Scientist: What surface does this nanobody cover on its target, a DUF3052 domain-containing protein from a Candidatus Saccharibacteria bacterium?

Colleague: A patch of strand, loops and helices, with exposed hydrophobic side chains among charged ones. Every structure and binding outcome here is computed, not measured.

Scientist: The target sequence is MARYSDKSLVNKLGLKTDMTSMFLHAPDEYYEALGIPVQLSDVKQYEFMHAFFTDKSRMAKEAPILVRNLADKGMLWISWPKKSAQKIVPSDITEQDLRDIFLPLGVVDIKVCAVTDVWSGLKFTWRKK

The starting nanobody, our first reference, is QVQLVESGGGSVQAGGSLRLSCAASGSISSFGALGWFRQAPGKEREGVAALNQENGKAYYANSVKGRFTVSLDNAKNTVYLQMNSLKPEDTALYYCAASDLYGDPRNPFGFFAYWGQGTQVTVSA

Backbone model:
């Protein structure tokens, strides 16, 4: 596995090598860029999570589980295909769908960015009390 | 309130076989994934085998591929781990587990939230 060689993506995401991390449904190019190993250990709370979705109903079903496993000061990145990439990766997800699904779970969106040429990302963290 | 109860553990000599069973109090068809984990003394708990119910595929840790088989019997509401060609390194407390998420092939052992109490497997040289 190579070290993180795309420091611009790592910086955009806030990913540090010592974080407990979980990656879900990520495309191969994302795993290749970051060198993510197969996860064989159970960790109950993650400091960094990044999940990719193309299907709104699957995102809605899985969102509570992702948030339940988000560490107290953790970062939860959710990605969906860009509008410009719909012919490559069809999707029924809009950015507003992310907010409609995740905000009721107690997190808030704080940053949006392009993750790759195909995928947008929206960063969530726990809402302050 | 999902309860998972393992059975079938025991002591066996290297090269032997055991079959672990896991009975569930709720329907196992409602989970996205079912799996087996193990923890040897002084080690982190590790994934052994997982069955993805979305695509029907089984995933195995490299250390057990070709020797262990995960399966399920929906009629008996039971998941199994057939362990063949056992080695002393397989000695551990074995847990049945379930997840609400459908497994990702690159992360087959994440998000398991429901756990049994464990059954001991001891393999002597």
């Amino acid at each position: 596995m190579a070290r993180y060689s795309d420091k611009s993506l790592v910086n955009k995401l806030g990913l540090k090598t010592d974080m407990t991390s979980m990656f879900l449904h990520a495309p191969d190019e994302y795993y290749e860029a970051l060198g993510i190993p197969v996860q064989l250990s159970d960790v109950k709370q993650y400091e960094f999570m990044h999940a990719f979705f193309t299907d709104k109903s699957r995102m809605a079903k899985e969102a509570p589980i992702l948030v339940r496993n988000l560490a107290d000061k953790g970062m939860l990145w959710i990605s969906w295909p860009k509008k410009s990439a719909q012919k490559i990766v069809p999707s029924d997800i809009t950015e507003q769908d992310l907010r409609d699904i995740f905000l009721p779970l107690g997190v808030v969106d704080i940053k949006v960015c392009a993750v790759t040429d195909v995928w947008s990302g929206l960063k969530f963290t726990w809402r302050k009390k | 309130q999902v309860q998972l109860v393992e059975s079938g553990g025991g002591s066996v000599q290297a090269g032997g076989s055991l079959r672990l069973s896991c009975a569930a109090s709720g329907s196992i068809s409602s989970f996205g994934a079912l799996g087996w984990f193990r923890q040897a003394p002084g080690k982190e708990r590790e994934g052994v085998a997982a069955l993805n119910q979305e695509n029907g595929k089984a995933y195995y840790a490299n250390s057990v591929k070709g020797r262990f088989t995960v399966s399920l019997d929906n009629a008996k509401n039971t998941v199994y781990l057939q362990m063949n060609s056992l080695k002393p390194e397989d000695t551990a407390l074995y847990y049945c587990a379930a997840s609400d998420l459908y497994g990702d092939p690159r992360n087959p052992f994440g998000f398991f939230a429901y756990w049994g109490q464990g059954t001991q497997v001891t393999v002597s040289a």

Numbering is sequential along each chain, with no antibody scheme. How do they meet?

Colleague: Mostly through the binder's CDR3 loop. Its Leu101 and Phe111 cover a hydrophobic patch that includes target Met22, Leu24 and Ile65, while its Asp104, Arg106 and Asn107 hydrogen-bond to the target backbone at His25, Ala26 and Phe23, respectively.

Scientist: All the mutations are in the binder. I'm tempted to drop p.Asp100Gly/p.Arg106Tyr. Would I miss a better binder?

Colleague: No, predicted binding declines, and no reliable pose emerges. Asp100 rests against target Ile65, while Arg106 pairs with target Asp28 and lies against Tyr31. Glycine has no side chain and tyrosine cannot form that salt bridge, so either could be responsible.

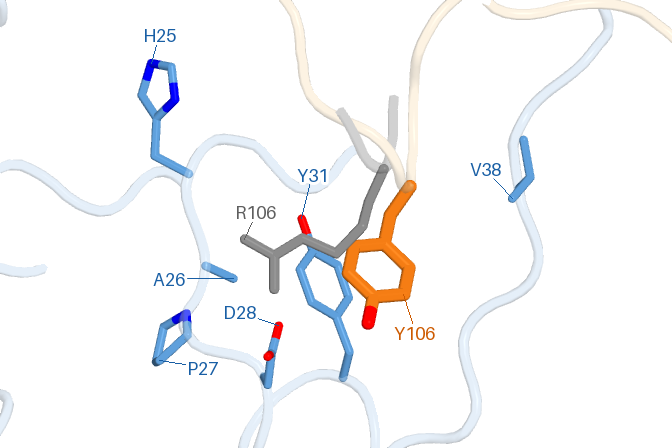
The p.Arg106Tyr site near target Ala26, Asp28 and Tyr31, with the old side chain gray, the new one orange and target residues blue. Each close-up shows one of several predicted models, with close polar atoms joined by dashes; some don't hold up in repeat predictions, and the text doesn't count them.

Scientist: What happens to binding with p.Asp100Val/p.Leu101Tyr/p.Tyr102Phe?

Colleague: It is predicted to weaken, and the placement becomes uncertain. Leu101 sits against target Glu62 and Ile65, where a tyrosine ring may be too bulky. But Asp100 also loses its charge and the lightly engaged Tyr102 its hydroxyl, so the cause stays open.

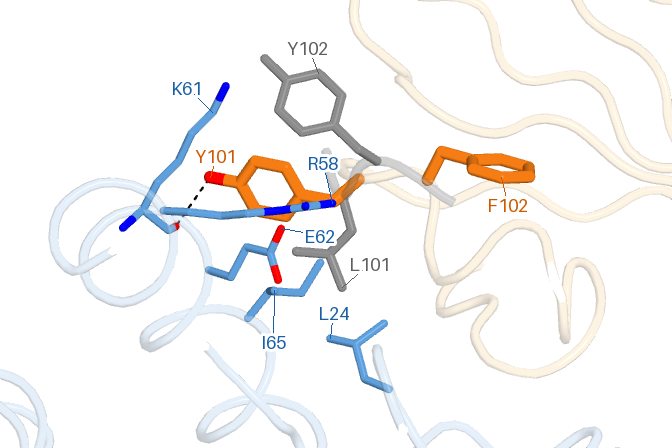
Mutations p.Leu101Tyr/p.Tyr102Phe near target Leu24, Arg58, Glu62 and Ile65.

Scientist: Rank p.Gly32Asp/p.Leu101Val/p.Phe111Leu against the reference.

Colleague: The mutant is predicted to be stronger and becomes the reference. In CDR1, Asp32 forms a salt bridge with target Lys61, where glycine had no steady contact. Val101 keeps Glu62 and Ile65 and adds Leu24. Leu111 keeps Met22 and Asn69, trading Leu24, Met49 and Leu66 for Ile65. The pose shifts, perhaps because smaller side chains seat differently, but no single mutation can take the credit.

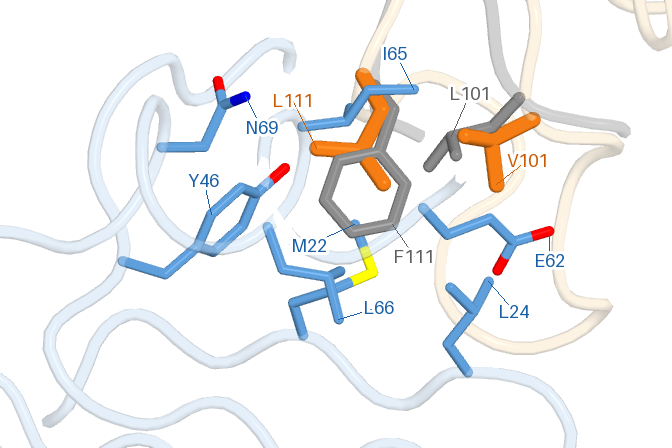
Mutations p.Leu101Val/p.Phe111Leu among target Met22, Leu24, Ile65 and Asn69.

Scientist: Would ordering p.Arg106Val/p.Pro108His give me a better binder?

Colleague: No, a far worse one by prediction, with no dependable docking. In the shifted pose, Arg106 lies along target Tyr31, Ile36 and Val38 and hydrogen-bonds to the backbone of Ile36 and Gln39. Pro108 nestles against Val38 and Leu40. Valine lacks arginine's reach, and histidine may loosen a turn that proline stiffens.

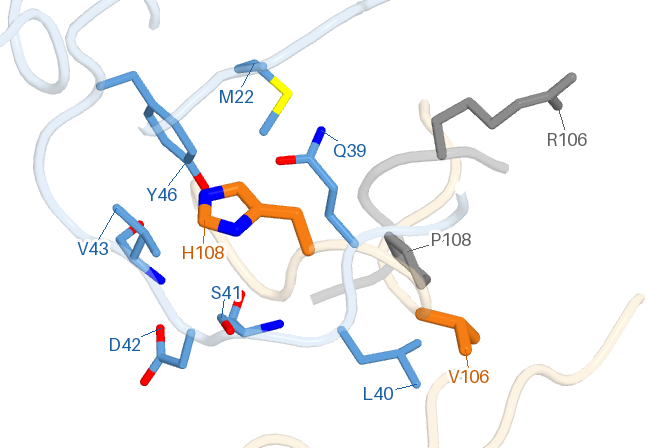
Mutations p.Arg106Val/p.Pro108His, laid onto the reference pose, near target Gln39, Leu40 and Asp42.

Scientist: Would I lose anything by skipping p.Tyr102Ser/p.Pro108Ser?

Colleague: No, modelled binding declines. Ser102 hydrogen-bonds to target Arg58 where tyrosine leaned on it, but Ser108 gives up proline's contacts with Val38 and Leu40. Binder Asp104 also loses its hold on target Phe23, Leu24 and the His25 backbone, suggesting a wider disturbance of the loop.

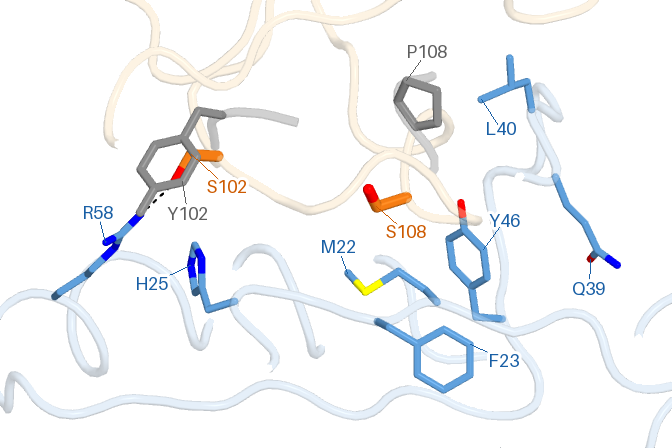
Mutations p.Tyr102Ser/p.Pro108Ser near target Met22, Phe23, Leu40 and Arg58.

Scientist: And if we go with p.Asn107Trp?

Colleague: Predicted binding gets much weaker, and the model cannot settle on a pose. Asn107 touches target Met22 and hydrogen-bonds to the backbone of Ser21 and Phe23. A small amide can both donate and accept bonds along a strand, whereas tryptophan probably neither fits nor replaces them.

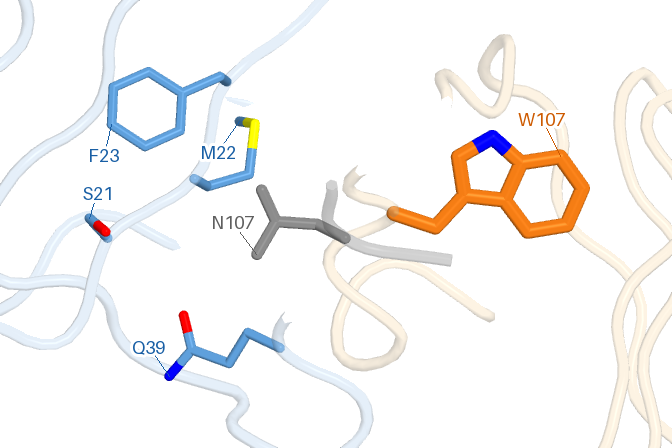
Mutation p.Asn107Trp beside target Ser21, Met22 and Phe23.

Scientist: Which binds more strongly, p.Val101Glu/p.Asp104Phe/p.Asn107Met or the reference?

Colleague: The reference, by a wide predicted margin; the mutant has no convincing placement. Glutamate puts a negative charge where Val101 meets target Leu24, Ile65 and the acidic Glu62. Phenylalanine and methionine remove the polar groups of Asp104, which bonds to target His25 and Tyr31, and of Asn107. Any of these could hurt.

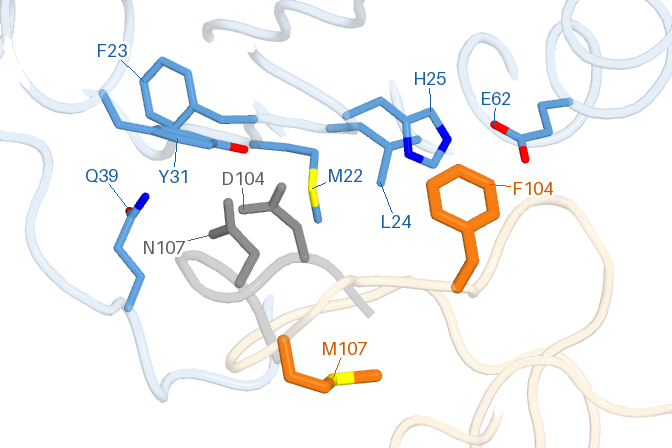
Mutations p.Asp104Phe/p.Asn107Met, laid onto the reference pose, near target Phe23, His25 and Tyr31.

Scientist: Would p.Tyr102Leu/p.Gly110Ile be an upgrade?

Colleague: No, it is predicted to be about equivalent, so the reference stays. Leu102 lies against target Arg58 as tyrosine did. Ile110 reaches Met22, Leu24 and Gln39, whereas glycine only grazed the surface. Binder Asp104 loses contact with target Phe23 and Leu24, however, so gains and losses may cancel.

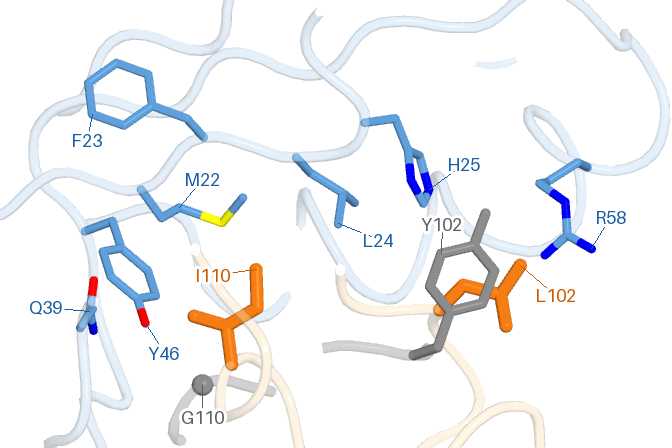
Mutations p.Tyr102Leu/p.Gly110Ile near target Met22, Leu24, Gln39 and Arg58.

Scientist: Can I leave p.Pro108Met off the panel?

Colleague: Yes, predicted binding falls sharply, leaving no trustworthy pose. Methionine is hydrophobic enough for target Val38 and Leu40, so proline's compact shape or backbone constraint is probably what matters. That also fits the mutants carrying histidine or serine here.

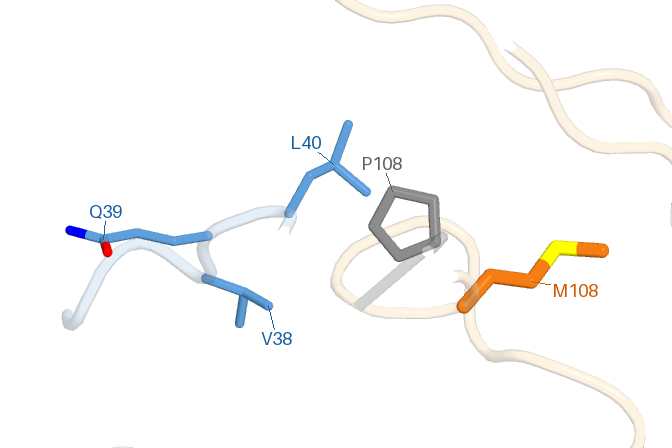
Mutation p.Pro108Met beside target Val38, Gln39 and Leu40.

Scientist: What does p.Ala113Gln do to binding?

Colleague: It improves in the prediction, making this the new reference. Ala113 has no steady contact, while the longer glutamine reaches target Ile65. It plausibly extends the covered patch while its amide tolerates water, although binder Asp104 loses contact with target Phe23.

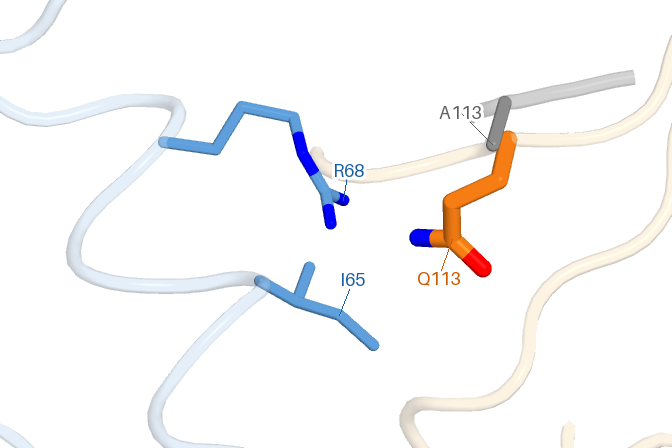
Mutation p.Ala113Gln near target Ile65 and Arg68.

Scientist: How does p.Val101His/p.Tyr102Ile rank against that?

Colleague: The reference is predicted to bind far more strongly, and the mutant's position is unresolved. Histidine brings a polar ring to valine's spot among target Leu24, Glu62 and Ile65. Isoleucine replaces the ring against target Arg58 with a side chain branched near the backbone. Either might unseat the loop.

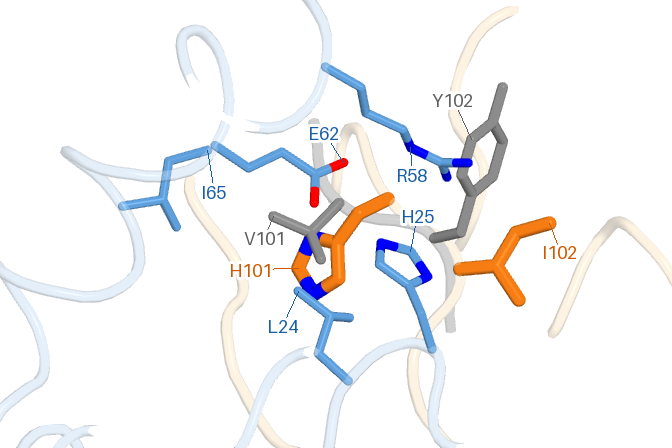
Mutations p.Val101His/p.Tyr102Ile near target Leu24, Arg58, Glu62 and Ile65.

Scientist: Would ordering p.Glu54Leu/p.Arg106Met get me a better binder?

Colleague: No, a worse one is expected. In CDR2, Glu54 forms a salt bridge with target Arg58, which leucine merely brushes. Met106 keeps Tyr31, Val38 and the backbone bond to Gln39, but loses Ile36 and its hydrogen bond. Hydrophobic replacements seem unable to make up for the lost polar interactions.

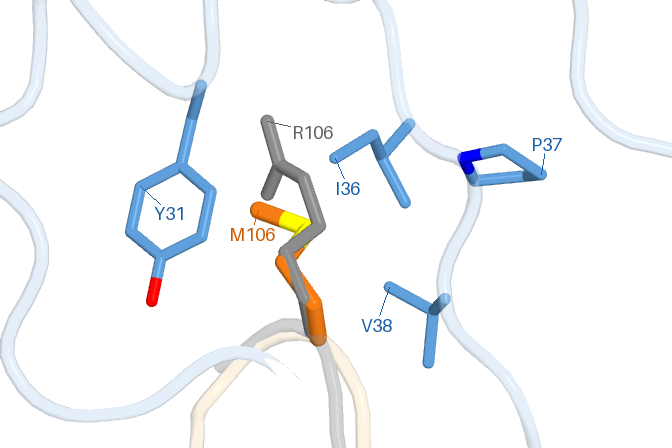
Mutation p.Arg106Met near target Tyr31, Ile36 and Val38.

Scientist: Would dropping p.Asp100Ser/p.Tyr102Trp be a mistake?

Colleague: No, computed binding declines. Position 100 only skims target Lys61 and Ile65 either way, though serine removes a negative charge near that lysine. Trp102 leaves Arg58 and makes only glancing contact with Leu24 and His25, so its extra bulk seems to buy little.

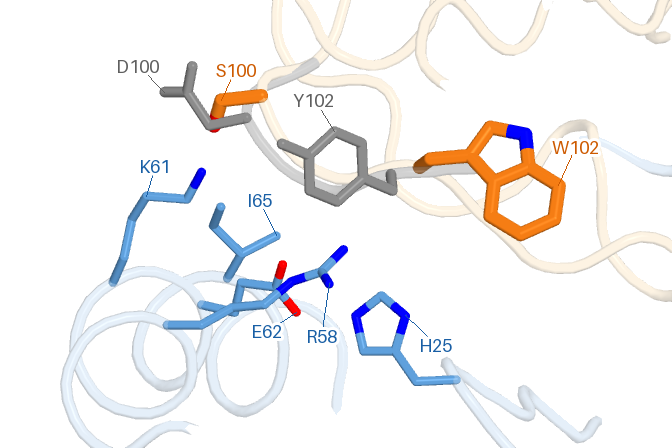
Mutations p.Asp100Ser/p.Tyr102Trp near target His25, Arg58, Lys61 and Ile65.

Scientist: What happens with p.Leu111Met?

Colleague: Predicted binding gets weaker. Methionine keeps target Met22 and Ile65 and swaps Asn69 for Leu66. That exchange hardly explains the result, though branched leucine may fit with less loss of flexibility.

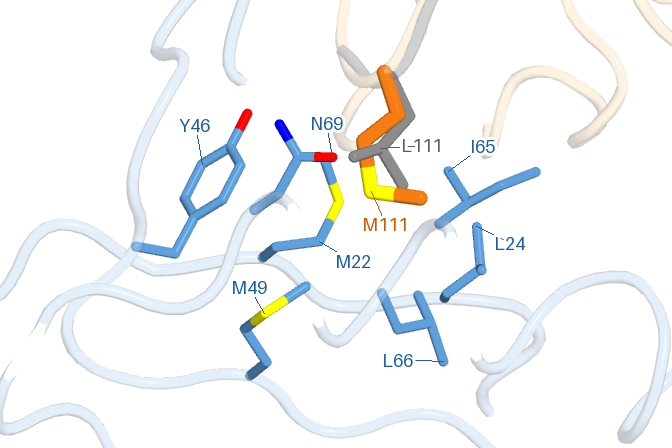
Mutation p.Leu111Met among target Met22, Ile65, Leu66 and Asn69.

Scientist: Rank p.Pro105Leu/p.Arg106Asn against the reference.

Colleague: The reference is stronger in the model. Pro105 only grazes target Val38, and leucine finds no steady partner. Asn106 touches Phe23 and Ile36 but loses Tyr31, Val38 and the hydrogen bond to Ile36. Binder Asn107 also loses its bond to target Phe23. Shorter reach or a looser loop could be responsible.

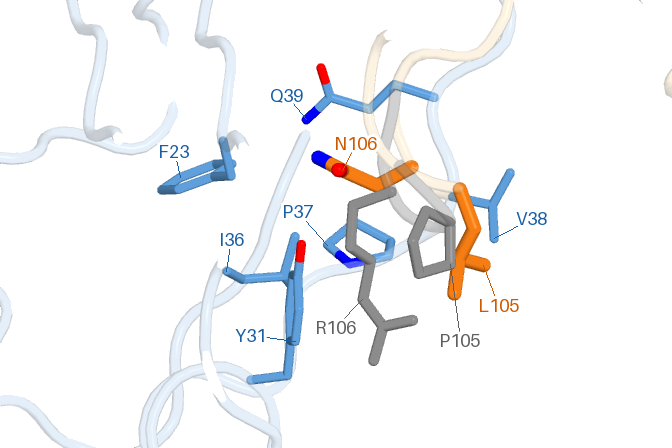
Mutations p.Pro105Leu/p.Arg106Asn near target Phe23, Tyr31, Ile36 and Val38.

Scientist: Would p.Tyr102Leu/p.Gly110Ile give me a better binder on the current reference?

Colleague: Yes, it is predicted to, and it becomes the reference. Leu102 keeps target Arg58 and adds a backbone hydrogen bond to Glu62, while Ile110 makes fuller contact with Met22 than glycine did. Binder Asp32 gains a salt bridge with target Arg58, though Arg106 and Asn107 lose some hydrogen bonds. Only Gln113 distinguishes this background from the earlier one, so the pair's effect may depend on context.

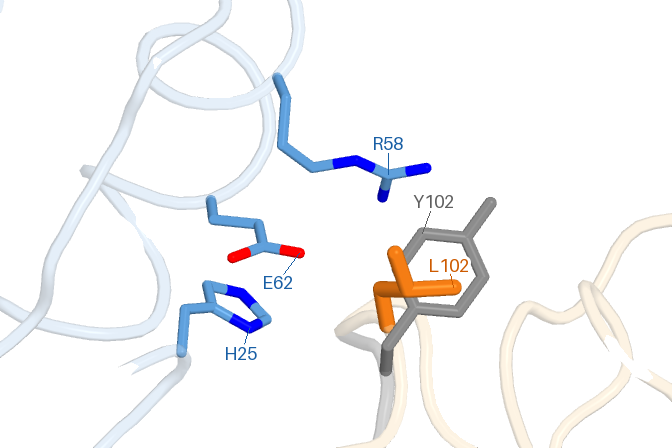
Mutation p.Tyr102Leu near target His25, Arg58 and Glu62.

Scientist: I'm tempted to drop p.Gly103Leu/p.Phe112Tyr. Would I miss something?

Colleague: Yes, keep it; predicted binding is far better, so it is carried forward. Position 103 has no steady target contact before or after, and Tyr112 just brushes target Asp42, which phenylalanine did not. Binder Leu102 gains target His25, while framework Phe37 and Arg45 lose contacts with Asp42. These contacts don't explain so large a gain; a better-supported loop shape is one guess.

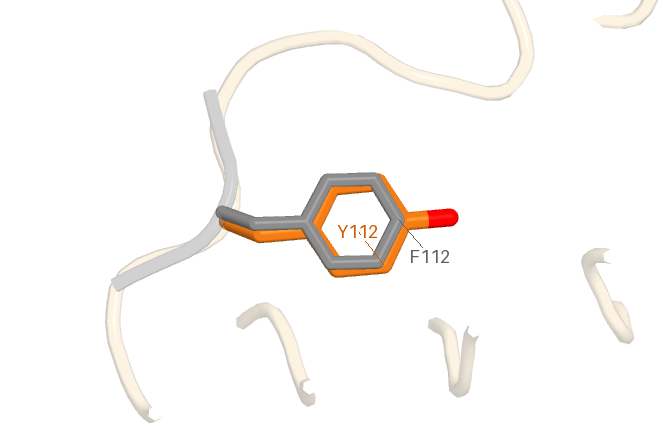
Mutation p.Phe112Tyr, with no target residue close enough to be drawn.

Scientist: What happens to binding with p.Val101Trp/p.Asn107His/p.Gln113Leu?

Colleague: It is predicted to get much weaker, with no credible pose. Tryptophan probably crowds valine's site against target Leu24, Glu62 and Ile65. Histidine may not reproduce Asn107's bonds to target Phe23 and Tyr31, and leucine removes Gln113's amide beside Ile65. Their effects cannot be separated.

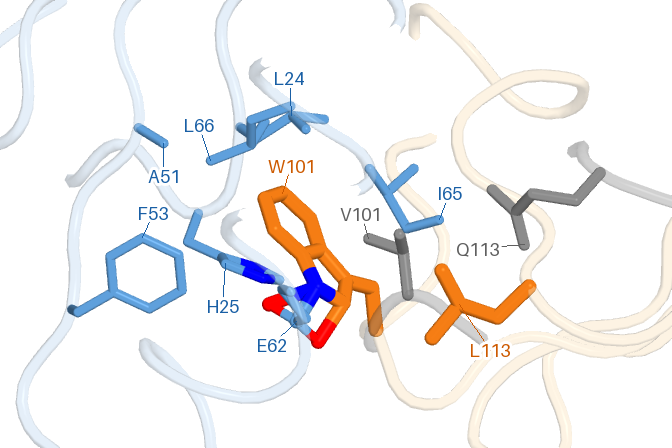
Mutations p.Val101Trp/p.Gln113Leu near target Leu24, Glu62 and Ile65.

Scientist: So which design is best overall?

Colleague: The one carrying p.Gly32Asp/p.Leu101Val/p.Tyr102Leu/p.Gly103Leu/p.Gly110Ile/p.Phe111Leu/p.Phe112Tyr/p.Ala113Gln, predicted to bind far better than the start, with a confidently modelled interface.

Its sequence is QVQLVESGGGSVQAGGSLRLSCAASGSISSFDALGWFRQAPGKEREGVAALNQENGKAYYANSVKGRFTVSLDNAKNTVYLQMNSLKPEDTALYYCAASDVLLDPRNPFILYQYWGQGTQVTVSA

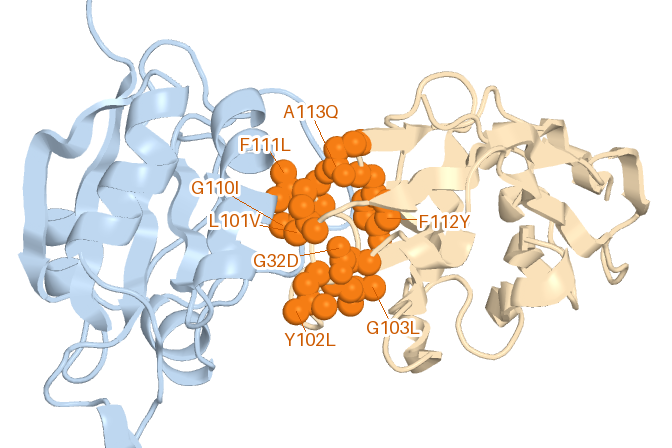
The final complex, with the target pale blue, the binder pale orange and side chains that differ from the start as orange spheres.

Scientist: What does this target want from a binder?

Colleague: The predictions favor moderately sized aliphatic side chains over target Met22, Leu24 and Ile65, supplied by binder Val101 and Leu111, with Gln113 at the edge. They favor polar anchors alongside: Asp104 and Asn107 bonding to the target's His25 and Phe23 backbone and to Tyr31, and the long Arg106 pairing with Asp28. Target Arg58 and Lys61 suit an acidic partner such as Asp32. Leu102 and Ile110 are favored together in the later background, as are Leu103 and Tyr112, whose benefit remains unexplained.

The predictions argue against tryptophan at binder position 107 and methionine at 108 or 111, each tried alone. With less certainty, since other mutations came along, they also disfavor rings or a negative charge at 101, replacing Arg106, and other substitutes for Asn107 or Pro108.